# Computational notebook: a nanobody against a pyrin domain-containing protein

Target: pyrin domain-containing protein from Toxicofera (the sequence may be one domain of it).

Target sequence: MIVNVRCTIENVLEDLTEDELRKFKANLRDYQVKPGYNNIPRGQLQKADALDLSDLLISFYNEDYAVEVAAAVLMASNCHPQAQRLLRAV

Starting binder sequence, a nanobody numbered sequentially along the chain: QVQLQESGGGLVQPGGSLRLSCAASGRPLSLILSSWFRQAPGKEREFVATAFFANVGQFYADSVQGRFTVSRDNAKNTVYLQMNSLKPEDTAVYYCAIRILISSGLAVEYWGQGTQVTVSS

Predicted structure:
């Protein structure tokens, strides 16, 4: 099965409530990314919706690391079902 | 084309351990992640664990956290699931899957055939 990585991230983030999305952005802002990468600036996160976040994650971290970052931040935000949905192969 | 072969399943007593293997054959590709899933009779398939290939990130379902460990041997193109402190509720068919990045931001996933794990006294 072939999937678009950015769309997959977007669809999972669209499942978050407004409060969950706010918490996700805060945790993403403070997430300790691995050497060689930069955190997404607060100004770009502040008004971002799920589509914007999916684009930012791919742009800053590429397809493989973006999935890892999104999953870790979802877990830190107590969005475990959404993190597991992102990590499921289907 | 990639093919996956699971092995290492079997019958084990509660509290016991098993190590599942998932050997990949075919073309080497830009791997994103490998995952383990399980399905008990009459239940939906559920997530067990994920490991990323380029990074050290590992993720586990709450029900297996602290008992299961994923690992890999890149020289053998093999992914492992070490299952300790096994419980009857771990009884299921275990599937391995890999997700491979191809061009244009697309990913493809491949599935193994499954291996049965039975935890029974």
């Amino acid at each position: 099965m072939i999937v678009n990585v950015r769309c997959t991230i977007e669809n999972v983030l669209e499942d978050l409530t407004e409060d969950e999305l706010r918490k996700f952005k805060a945790n993403l802002r403070d997430y300790q990314v691995k050497p060689g990468y930069n955190n997404i600036p607060r100004g770009q996160l502040q008004k971002a919706d799920a589509l914007d976040l999916s684009d930012l994650l791919i742009s800053f971290y590429n397809e493989d690391y973006a999935v890892e970052v999104a999953a870790a931040v979802l877990m830190a935000s107590n969005c475990h079902p959404q993190a597991q949905r992102l990590l499921r192969a289907v | 084309q990639v093919q996956l072969q699971e092995s290492g399943g079997g019958l084990v007593q509660p509290g016991g351990s098993l190590r599942l293997s998932c050997a990949a054959s075919g073309r080497p590709l830009s791997l994103i992640l490998s995952s383990w899933f399980r399905q008990a009779p009459g239940k939906e398939r559920e997530f067990v664990a994920t490991a990323f290939f380029a990074n050290v990130g590992q993720f586990y379902a709450d029900s297996v956290q602290g008992r299961f460990t994923v690992s890999r041997d890149n020289a053998k193109n093999t992914v492992y699931l070490q299952m300790n402190s096994l419980k009857p509720e771990d009884t299921a068919v275990y599937y391995c899957a890999i997700r491979i990045l191809i061009s244009s931001g697309l990913a493809v996933e491949y599935w193994g055939q499954g291996t049965q794990v039975t935890v029974s006294s």

Every structure here is modelled, and every verdict of better or worse comes from predicted interface quality, not from a measured affinity.

## Trial 1: F52→N and G57→Y

The parent sequence, meaning the best design so far, is the starting nanobody. Both swaps fall in CDR2. F52 packs against the target's V67, E68 and L87, while G57 uses its backbone to hydrogen-bond to the target's E68. The first swap replaces a large aromatic ring with a small polar amide, and the second puts a bulky aromatic side chain where there was none.

The pair is predicted to destabilize the complex strongly, so the parent sequence stays as it was. The model no longer settles on a trustworthy placement of the binder, which means no new contacts can be read for N52 or Y57. A likely reason is that asparagine cannot replace the greasy surface F52 lays against V67 and L87, but the added bulk at 57 may be just as much to blame.

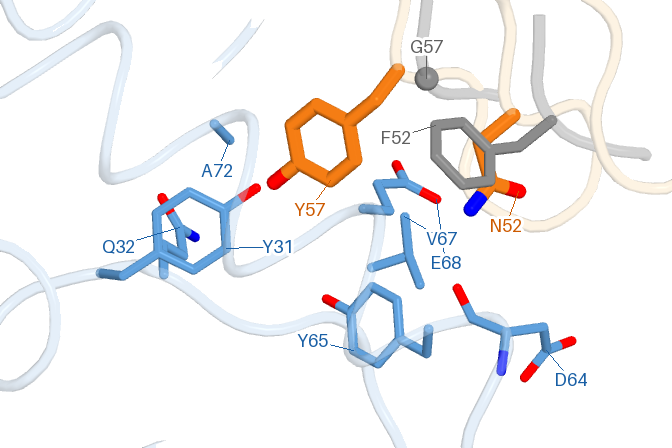
F52→N and G57→Y laid onto the earlier design's pose, near target residues D64, V67, E68 and A72, with the old side chains gray, the new ones orange and the target's residues blue. Throughout, dashed lines are the polar contacts of just the one model drawn; some don't hold up in repeat predictions, and the text doesn't count them.

## Trial 2: I102→V

This single swap sits in CDR3. I102 has no steady contact with the target in the parent sequence, and valine is the same kind of side chain, hydrophobic and branched, only one carbon shorter.

Small as it is, the swap is predicted to destabilize the complex strongly, and it is not kept. The model loses its confident placement of the binder, so V102 has no contacts to report. The parent's contacts don't explain the size of this effect. Perhaps isoleucine's extra carbon helps hold the CDR3 loop in shape, but nothing in the interface shows that directly.

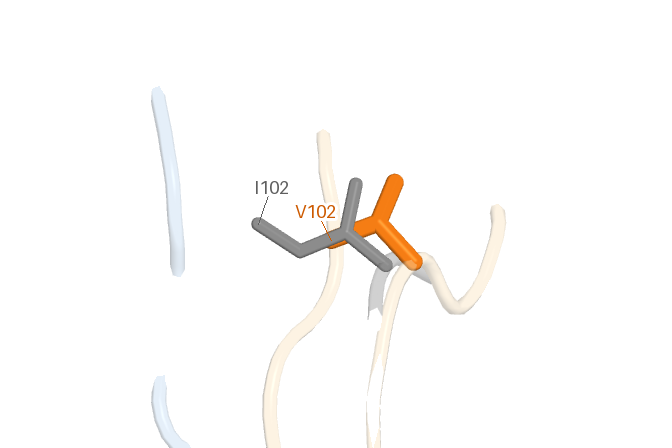
I102→V in CDR3, with no target residue close enough to be drawn.

## Trial 3: R99→Y and L101→N

Both swaps are in CDR3. The side chain of R99 hydrogen-bonds to the backbone of the target's R88, and L101 packs on the target's E63. Tyrosine replaces a long, positively charged side chain with an aromatic one, and asparagine replaces a hydrophobic side chain with a polar one.

Together they are predicted to destabilize the complex strongly, and the parent sequence is unchanged. No reliable pose emerges, so the fate of either contact cannot be followed. Tyrosine lacks arginine's charge and reach, and asparagine offers less hydrophobic surface than leucine; either loss could matter, and the pair does not separate them.

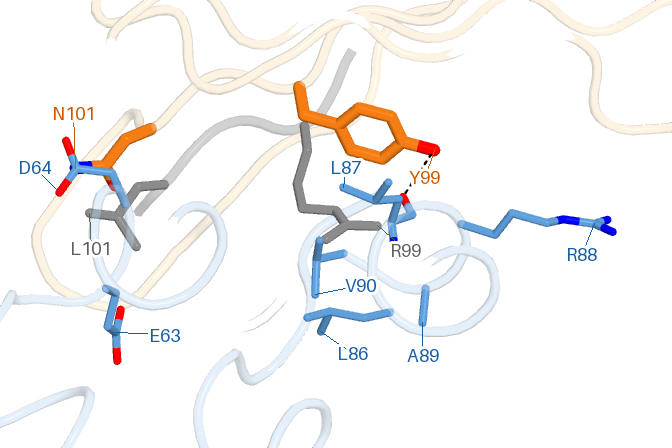
R99→Y and L101→N in CDR3, with target residues E63, L87, R88 and V90 among those drawn.

## Trial 4: N55→T and R99→K

One swap is in CDR2 and the other in CDR3. N55 packs on the target's K34 and E68 and hydrogen-bonds to both. R99 again starts with its side-chain hydrogen bond to the backbone of R88. Threonine is still small and polar, and lysine is still long and positively charged.

This pair is predicted to stabilize the complex by a plain margin, and both swaps are carried forward into a new parent sequence. T55 keeps the hydrogen bond to E68, gives up the one to K34, and packs on K34, Y65 and E68. K99 hydrogen-bonds to the backbone of both R88 and V90 and also packs on V90.

Other contacts shift as well. I32 now reaches V67 in addition to D64, and A54 packs on Y65 while its backbone hydrogen-bonds to K34. In exchange, G57 loses its backbone hydrogen bond to E68, F59 no longer packs on E68, and E109 loses its backbone pairing with M1. The gain probably owes something to keeping the polar character at 55 and the positive charge at 99, though neither swap can claim it alone.

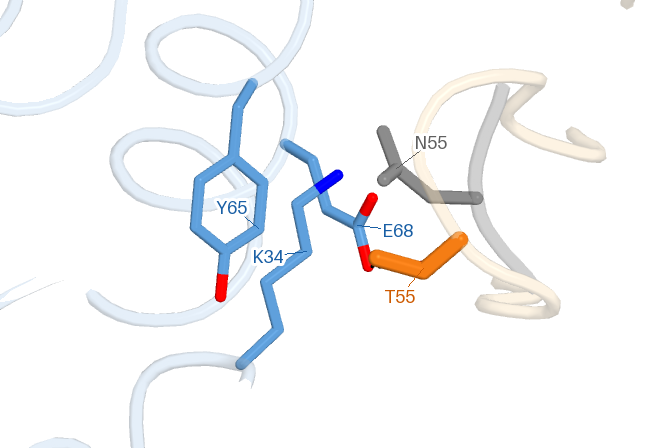
N55→T in CDR2, beside target residues K34, Y65 and E68.

## Trial 5: S104→R

The parent sequence now carries T55 and K99. S104, in CDR3, only grazes the target's E63. Arginine is far longer and positively charged, and the nearest target residue is acidic.

The swap is predicted to leave the stability of the complex about where it was, so it is not adopted. R104 also does no more than graze E63. Opposite charges might be expected to attract here, but the model shows no settled contact between them, which fits the flat result.

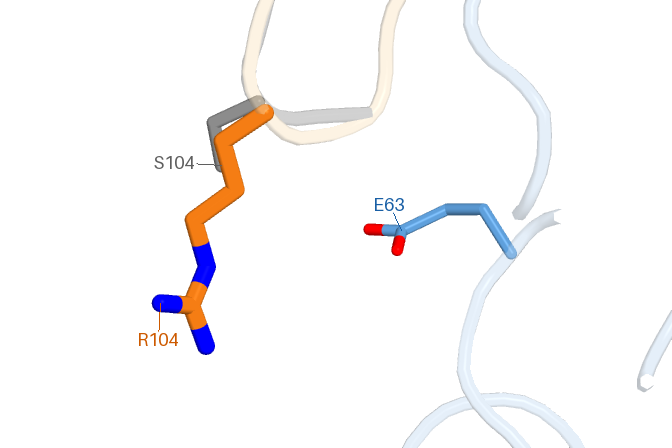
S104→R in CDR3, with target residue E63.

## Trial 6: I32→V and S104→T

I32, in CDR1, packs on the target's D64 and V67. S104 still makes only its glancing contact with E63. Both swaps are conservative: valine is a slightly smaller hydrophobic residue, and threonine is a serine with one more methyl group.

The combination is predicted to destabilize the complex strongly, and the parent sequence stands. There is no dependable pose from which to read V32 or T104. Valine offers a little less surface to D64 and V67, which may contribute, but that seems a modest change for so large a drop, and the contacts leave the rest unexplained.

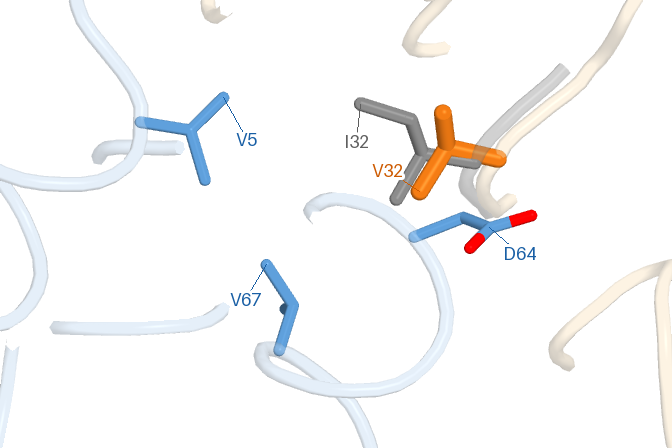
I32→V in CDR1, with target residues V5, D64 and V67.

## Trial 7: S103→G

S103 lies in CDR3 and has no steady contact with the target. Glycine removes its side chain altogether.

The swap is predicted to stabilize the complex, again by a plain margin, and G103 joins the parent sequence. It makes no steady contact with the target either, so the benefit cannot be traced to a new interaction. Glycine is the most flexible residue, and it may let the loop adopt a more favorable shape; that is an inference, not something the contacts show.

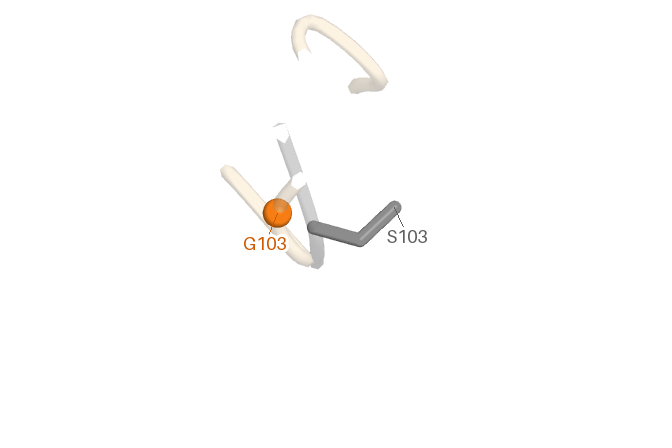
S103→G in CDR3, with no target residue close enough to be drawn.

## Trial 8: I32→S and A107→S

I32 packs on the target's D64 and V67, as before. A107, in CDR3, pairs with the target's V3 through hydrogen bonding between the two backbones. Serine is small and polar at both positions, a sharp change from isoleucine but a slight one from alanine.

The two swaps are predicted to destabilize the complex strongly, and neither is kept. The binder's placement is no longer reliable, so neither serine can be assigned a contact. Losing isoleucine's hydrophobic surface beside V67 is a plausible cost, though the change at 107 may also contribute.

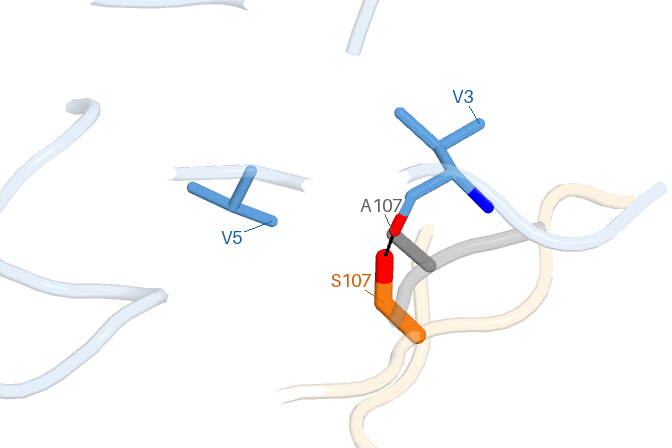
A107→S in CDR3, with target residues V3 and V5.

## Trial 9: A54→K and V108→E

In the parent sequence, which now has T55, K99 and G103, A54 of CDR2 packs on the target's Y65 and hydrogen-bonds to K34 through its backbone. V108 of CDR3 packs on the target's I2. Both swaps introduce charge, positive at 54 and negative at 108.

The pair is predicted to stabilize the complex plainly, and both swaps enter the parent sequence. K54 gives up the contacts with K34 and Y65 and forms a salt bridge with D64. E108 still packs on I2. Nearby, E109 regains its backbone pairing with M1 and packs on that residue, while I32 loses its contact with V67. The new attraction between lysine and the acidic D64 is the likeliest source of the gain, but the two swaps were made together.

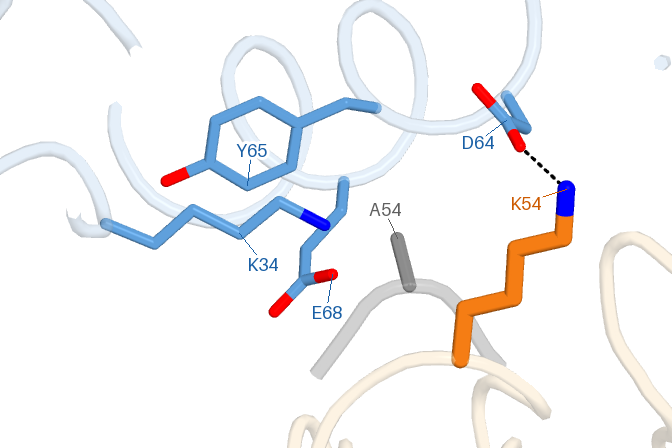
A54→K in CDR2, with target residues K34, D64, Y65 and E68.

## Trial 10: F52→Q and E109→V

F52 packs on the target's V67, E68 and L87. E109, in CDR3, pairs backbone to backbone with the target's M1 and packs on it. Glutamine is polar and not aromatic, while valine trades a charged side chain for a hydrophobic one.

Together the swaps are predicted to destabilize the complex strongly, and the parent sequence is retained. Neither new residue has a position that can be trusted. Glutamine has some length but no aromatic ring to lay against V67 and L87, a probable part of the loss; the share due to E109 is unknown.

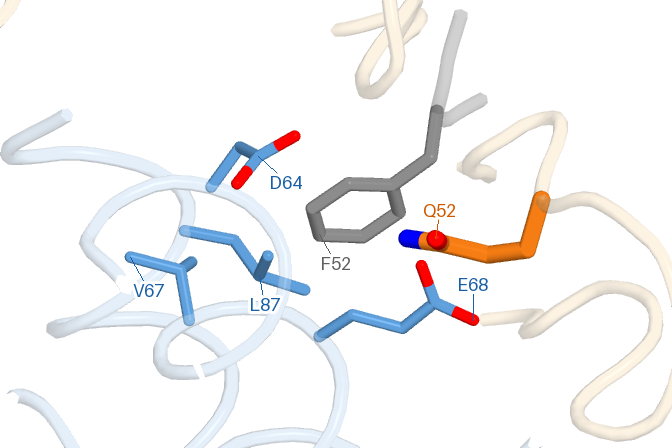
F52→Q in CDR2, with target residues D64, V67, E68 and L87.

## Trial 11: F52→H and A107→F

F52 makes the same contacts with V67, E68 and L87, and A107 the same backbone pairing with V3. Histidine keeps a ring, though a smaller and more polar one. Phenylalanine is far bulkier than alanine.

This pair, too, is predicted to destabilize the complex strongly, and it is set aside. The model offers no confident arrangement for H52 or F107. The large ring at 107 may crowd the stretch where the loop pairs with V3, and histidine may be too polar for the hydrophobic contact at 52; the trial cannot apportion the damage.

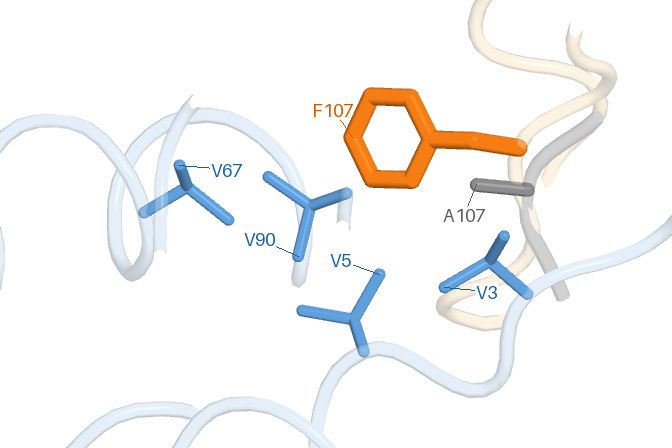
A107→F in CDR3, with target residues V3, V5, V67 and V90.

## Trial 12: K54→N and L106→F

K54 holds its salt bridge with the target's D64, and L106 of CDR3 packs on I2 and N4. Asparagine is polar but uncharged and shorter than lysine. Phenylalanine stays hydrophobic and adds an aromatic ring.

The combination is predicted to destabilize the complex, plainly but not drastically, and the parent sequence is kept. N54 makes no salt bridge and only brushes K34. F106 packs on I2 and N4 and adds V3. Since the contacts at 106 grow, the missing charge attraction at 54 is the more likely cost.

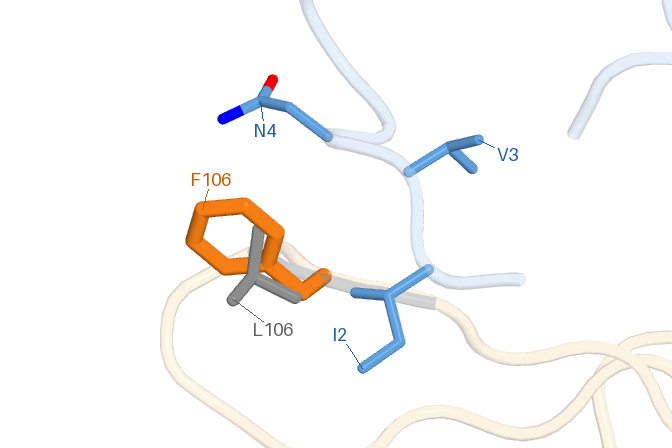
L106→F in CDR3, with target residues I2, V3 and N4.

## Trial 13: L33→F and T50→I

L33, in CDR1, sits at the edge of contact with the target's V67, L87 and V90. T50, in CDR2, packs on L87. Both swaps add hydrophobic bulk.

They are predicted to destabilize the complex strongly, and neither is adopted. This time the contacts can still be read. F33 packs on L87 and V90, and I50 keeps its packing on L87. Yet the framework residue F47 loses its contacts with Q84 and L87, and E109 no longer packs on M1. K54 gains a backbone hydrogen bond to K34 and packs on D64. The added bulk probably displaces good packing elsewhere, so more hydrophobic contact at the mutated positions does not mean a better interface overall.

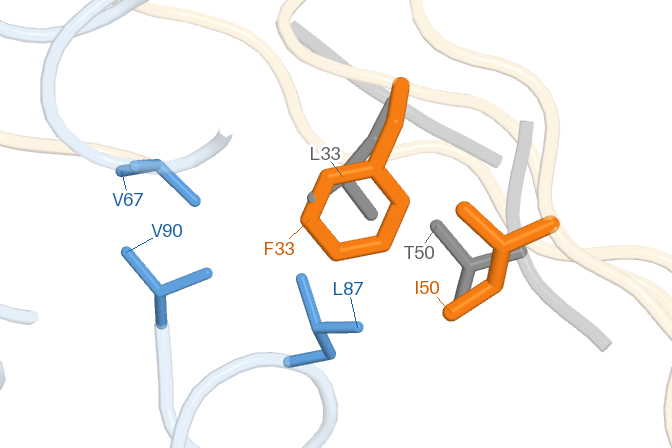
L33→F and T50→I, with target residues V67, L87 and V90.

## Trial 14: F52→P and L106→V

F52 still packs on V67, E68 and L87, and L106 on I2 and N4. Proline is rigid and has no aromatic ring; valine is hydrophobic but shorter than leucine.

The pair is predicted to destabilize the complex strongly, and the parent sequence does not change. No trustworthy pose remains for either residue. Proline's loss of aromatic surface at 52 is a reasonable suspect, while valine's shorter reach toward I2 and N4 may add to the harm.

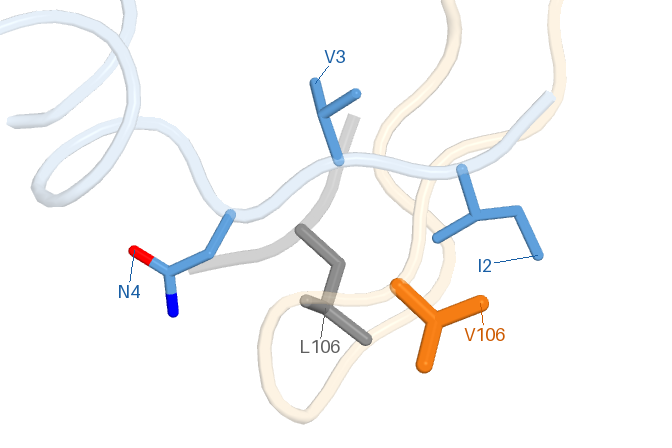
L106→V laid onto the earlier design's pose, with target residues I2, V3 and N4.

## Trial 15: L106→F and E108→R

L106 packs on the target's I2 and N4, and E108 packs on I2. Here phenylalanine at 106 comes with a reversal of charge at 108.

The swaps are predicted to leave the complex about as stable as before, so the parent sequence is kept. F106 packs on I2, V3 and N4, and R108 maintains the contact with I2. Position 108 seems to depend little on the sign of its charge, and the extra contact from F106 brings no visible net gain.

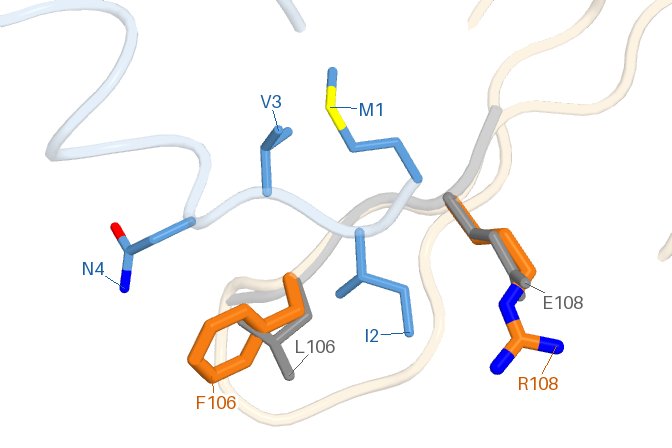
L106→F and E108→R in CDR3, with target residues M1, I2, V3 and N4.

## Trial 16: S35→R and F59→P

S35, in CDR1, comes only marginally near the target's L87. F59, in CDR2, packs on A71, A72, M75 and L87. Arginine brings length and charge, and proline removes a large aromatic side chain.

The pair is predicted to destabilize the complex strongly, and it is rejected. The binder's placement becomes uncertain, so no contacts can be assigned to R35 or P59. Losing F59's broad hydrophobic surface is a likely contributor, but a long charged side chain at 35 could be disruptive as well.

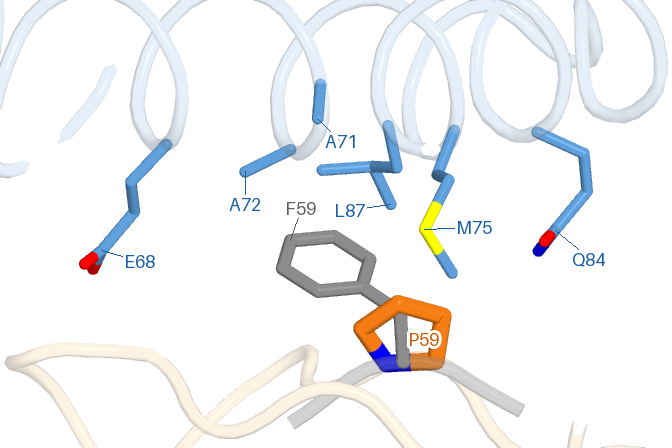
F59→P in CDR2, with target residues A71, A72, M75 and L87 among those drawn.

## The final design

The best design is the parent sequence left by trial 9. It differs from the start by A54→K, N55→T, R99→K, S103→G and V108→E, and it is predicted to be far more stable in complex than the starting nanobody.

Final binder sequence: QVQLQESGGGLVQPGGSLRLSCAASGRPLSLILSSWFRQAPGKEREFVATAFFKTVGQFYADSVQGRFTVSRDNAKNTVYLQMNSLKPEDTAVYYCAIKILIGSGLAEEYWGQGTQVTVSS

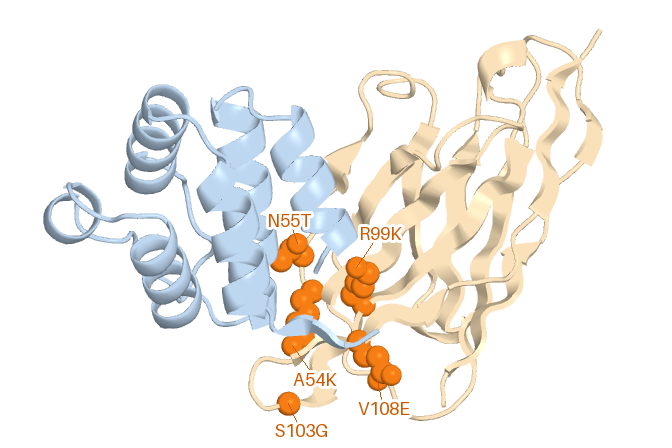
The whole final complex, with the target pale blue, the binder pale orange, and the side chains that differ from the start shown as orange spheres.

## What this target wants from a binder

The predictions favor a binder that covers the target's hydrophobic helical surface with large side chains. F52 lies against V67 and L87, and F59 against A71, A72, M75 and L87. Asparagine, glutamine, histidine and proline at 52 all accompany strong predicted losses, as does proline at 59. Each came with a second swap, so the case for these aromatics is strong but not isolated. I32 also looks worth keeping, with the same reservation. Extra bulk at 33 and 50 is best avoided, at least in combination.

Around that surface, the target's acidic residues favor matching partners: a lysine at 54 to reach D64, and a small polar residue such as threonine at 55 to hydrogen-bond to E68. At 99, a long, positively charged side chain suits the exposed backbone of R88 and V90. Charge alone is not enough, however, since arginine at 104 gains nothing near E63.

The target's first strand wants a CDR3 that can pair with it along the backbone, as G105, A107 and E109 do with V5, V3 and M1. Small alanine at 107 is the safer choice, since serine and phenylalanine both appear in failed pairs. Position 106 favors a large hydrophobic side chain, leucine or possibly phenylalanine, against I2 and N4, while 108 tolerates either charge.

Finally, the loop deserves care even where it makes little contact. Glycine at 103 is predicted to help and valine at 102 to hurt, each tested alone, and the contacts explain neither result.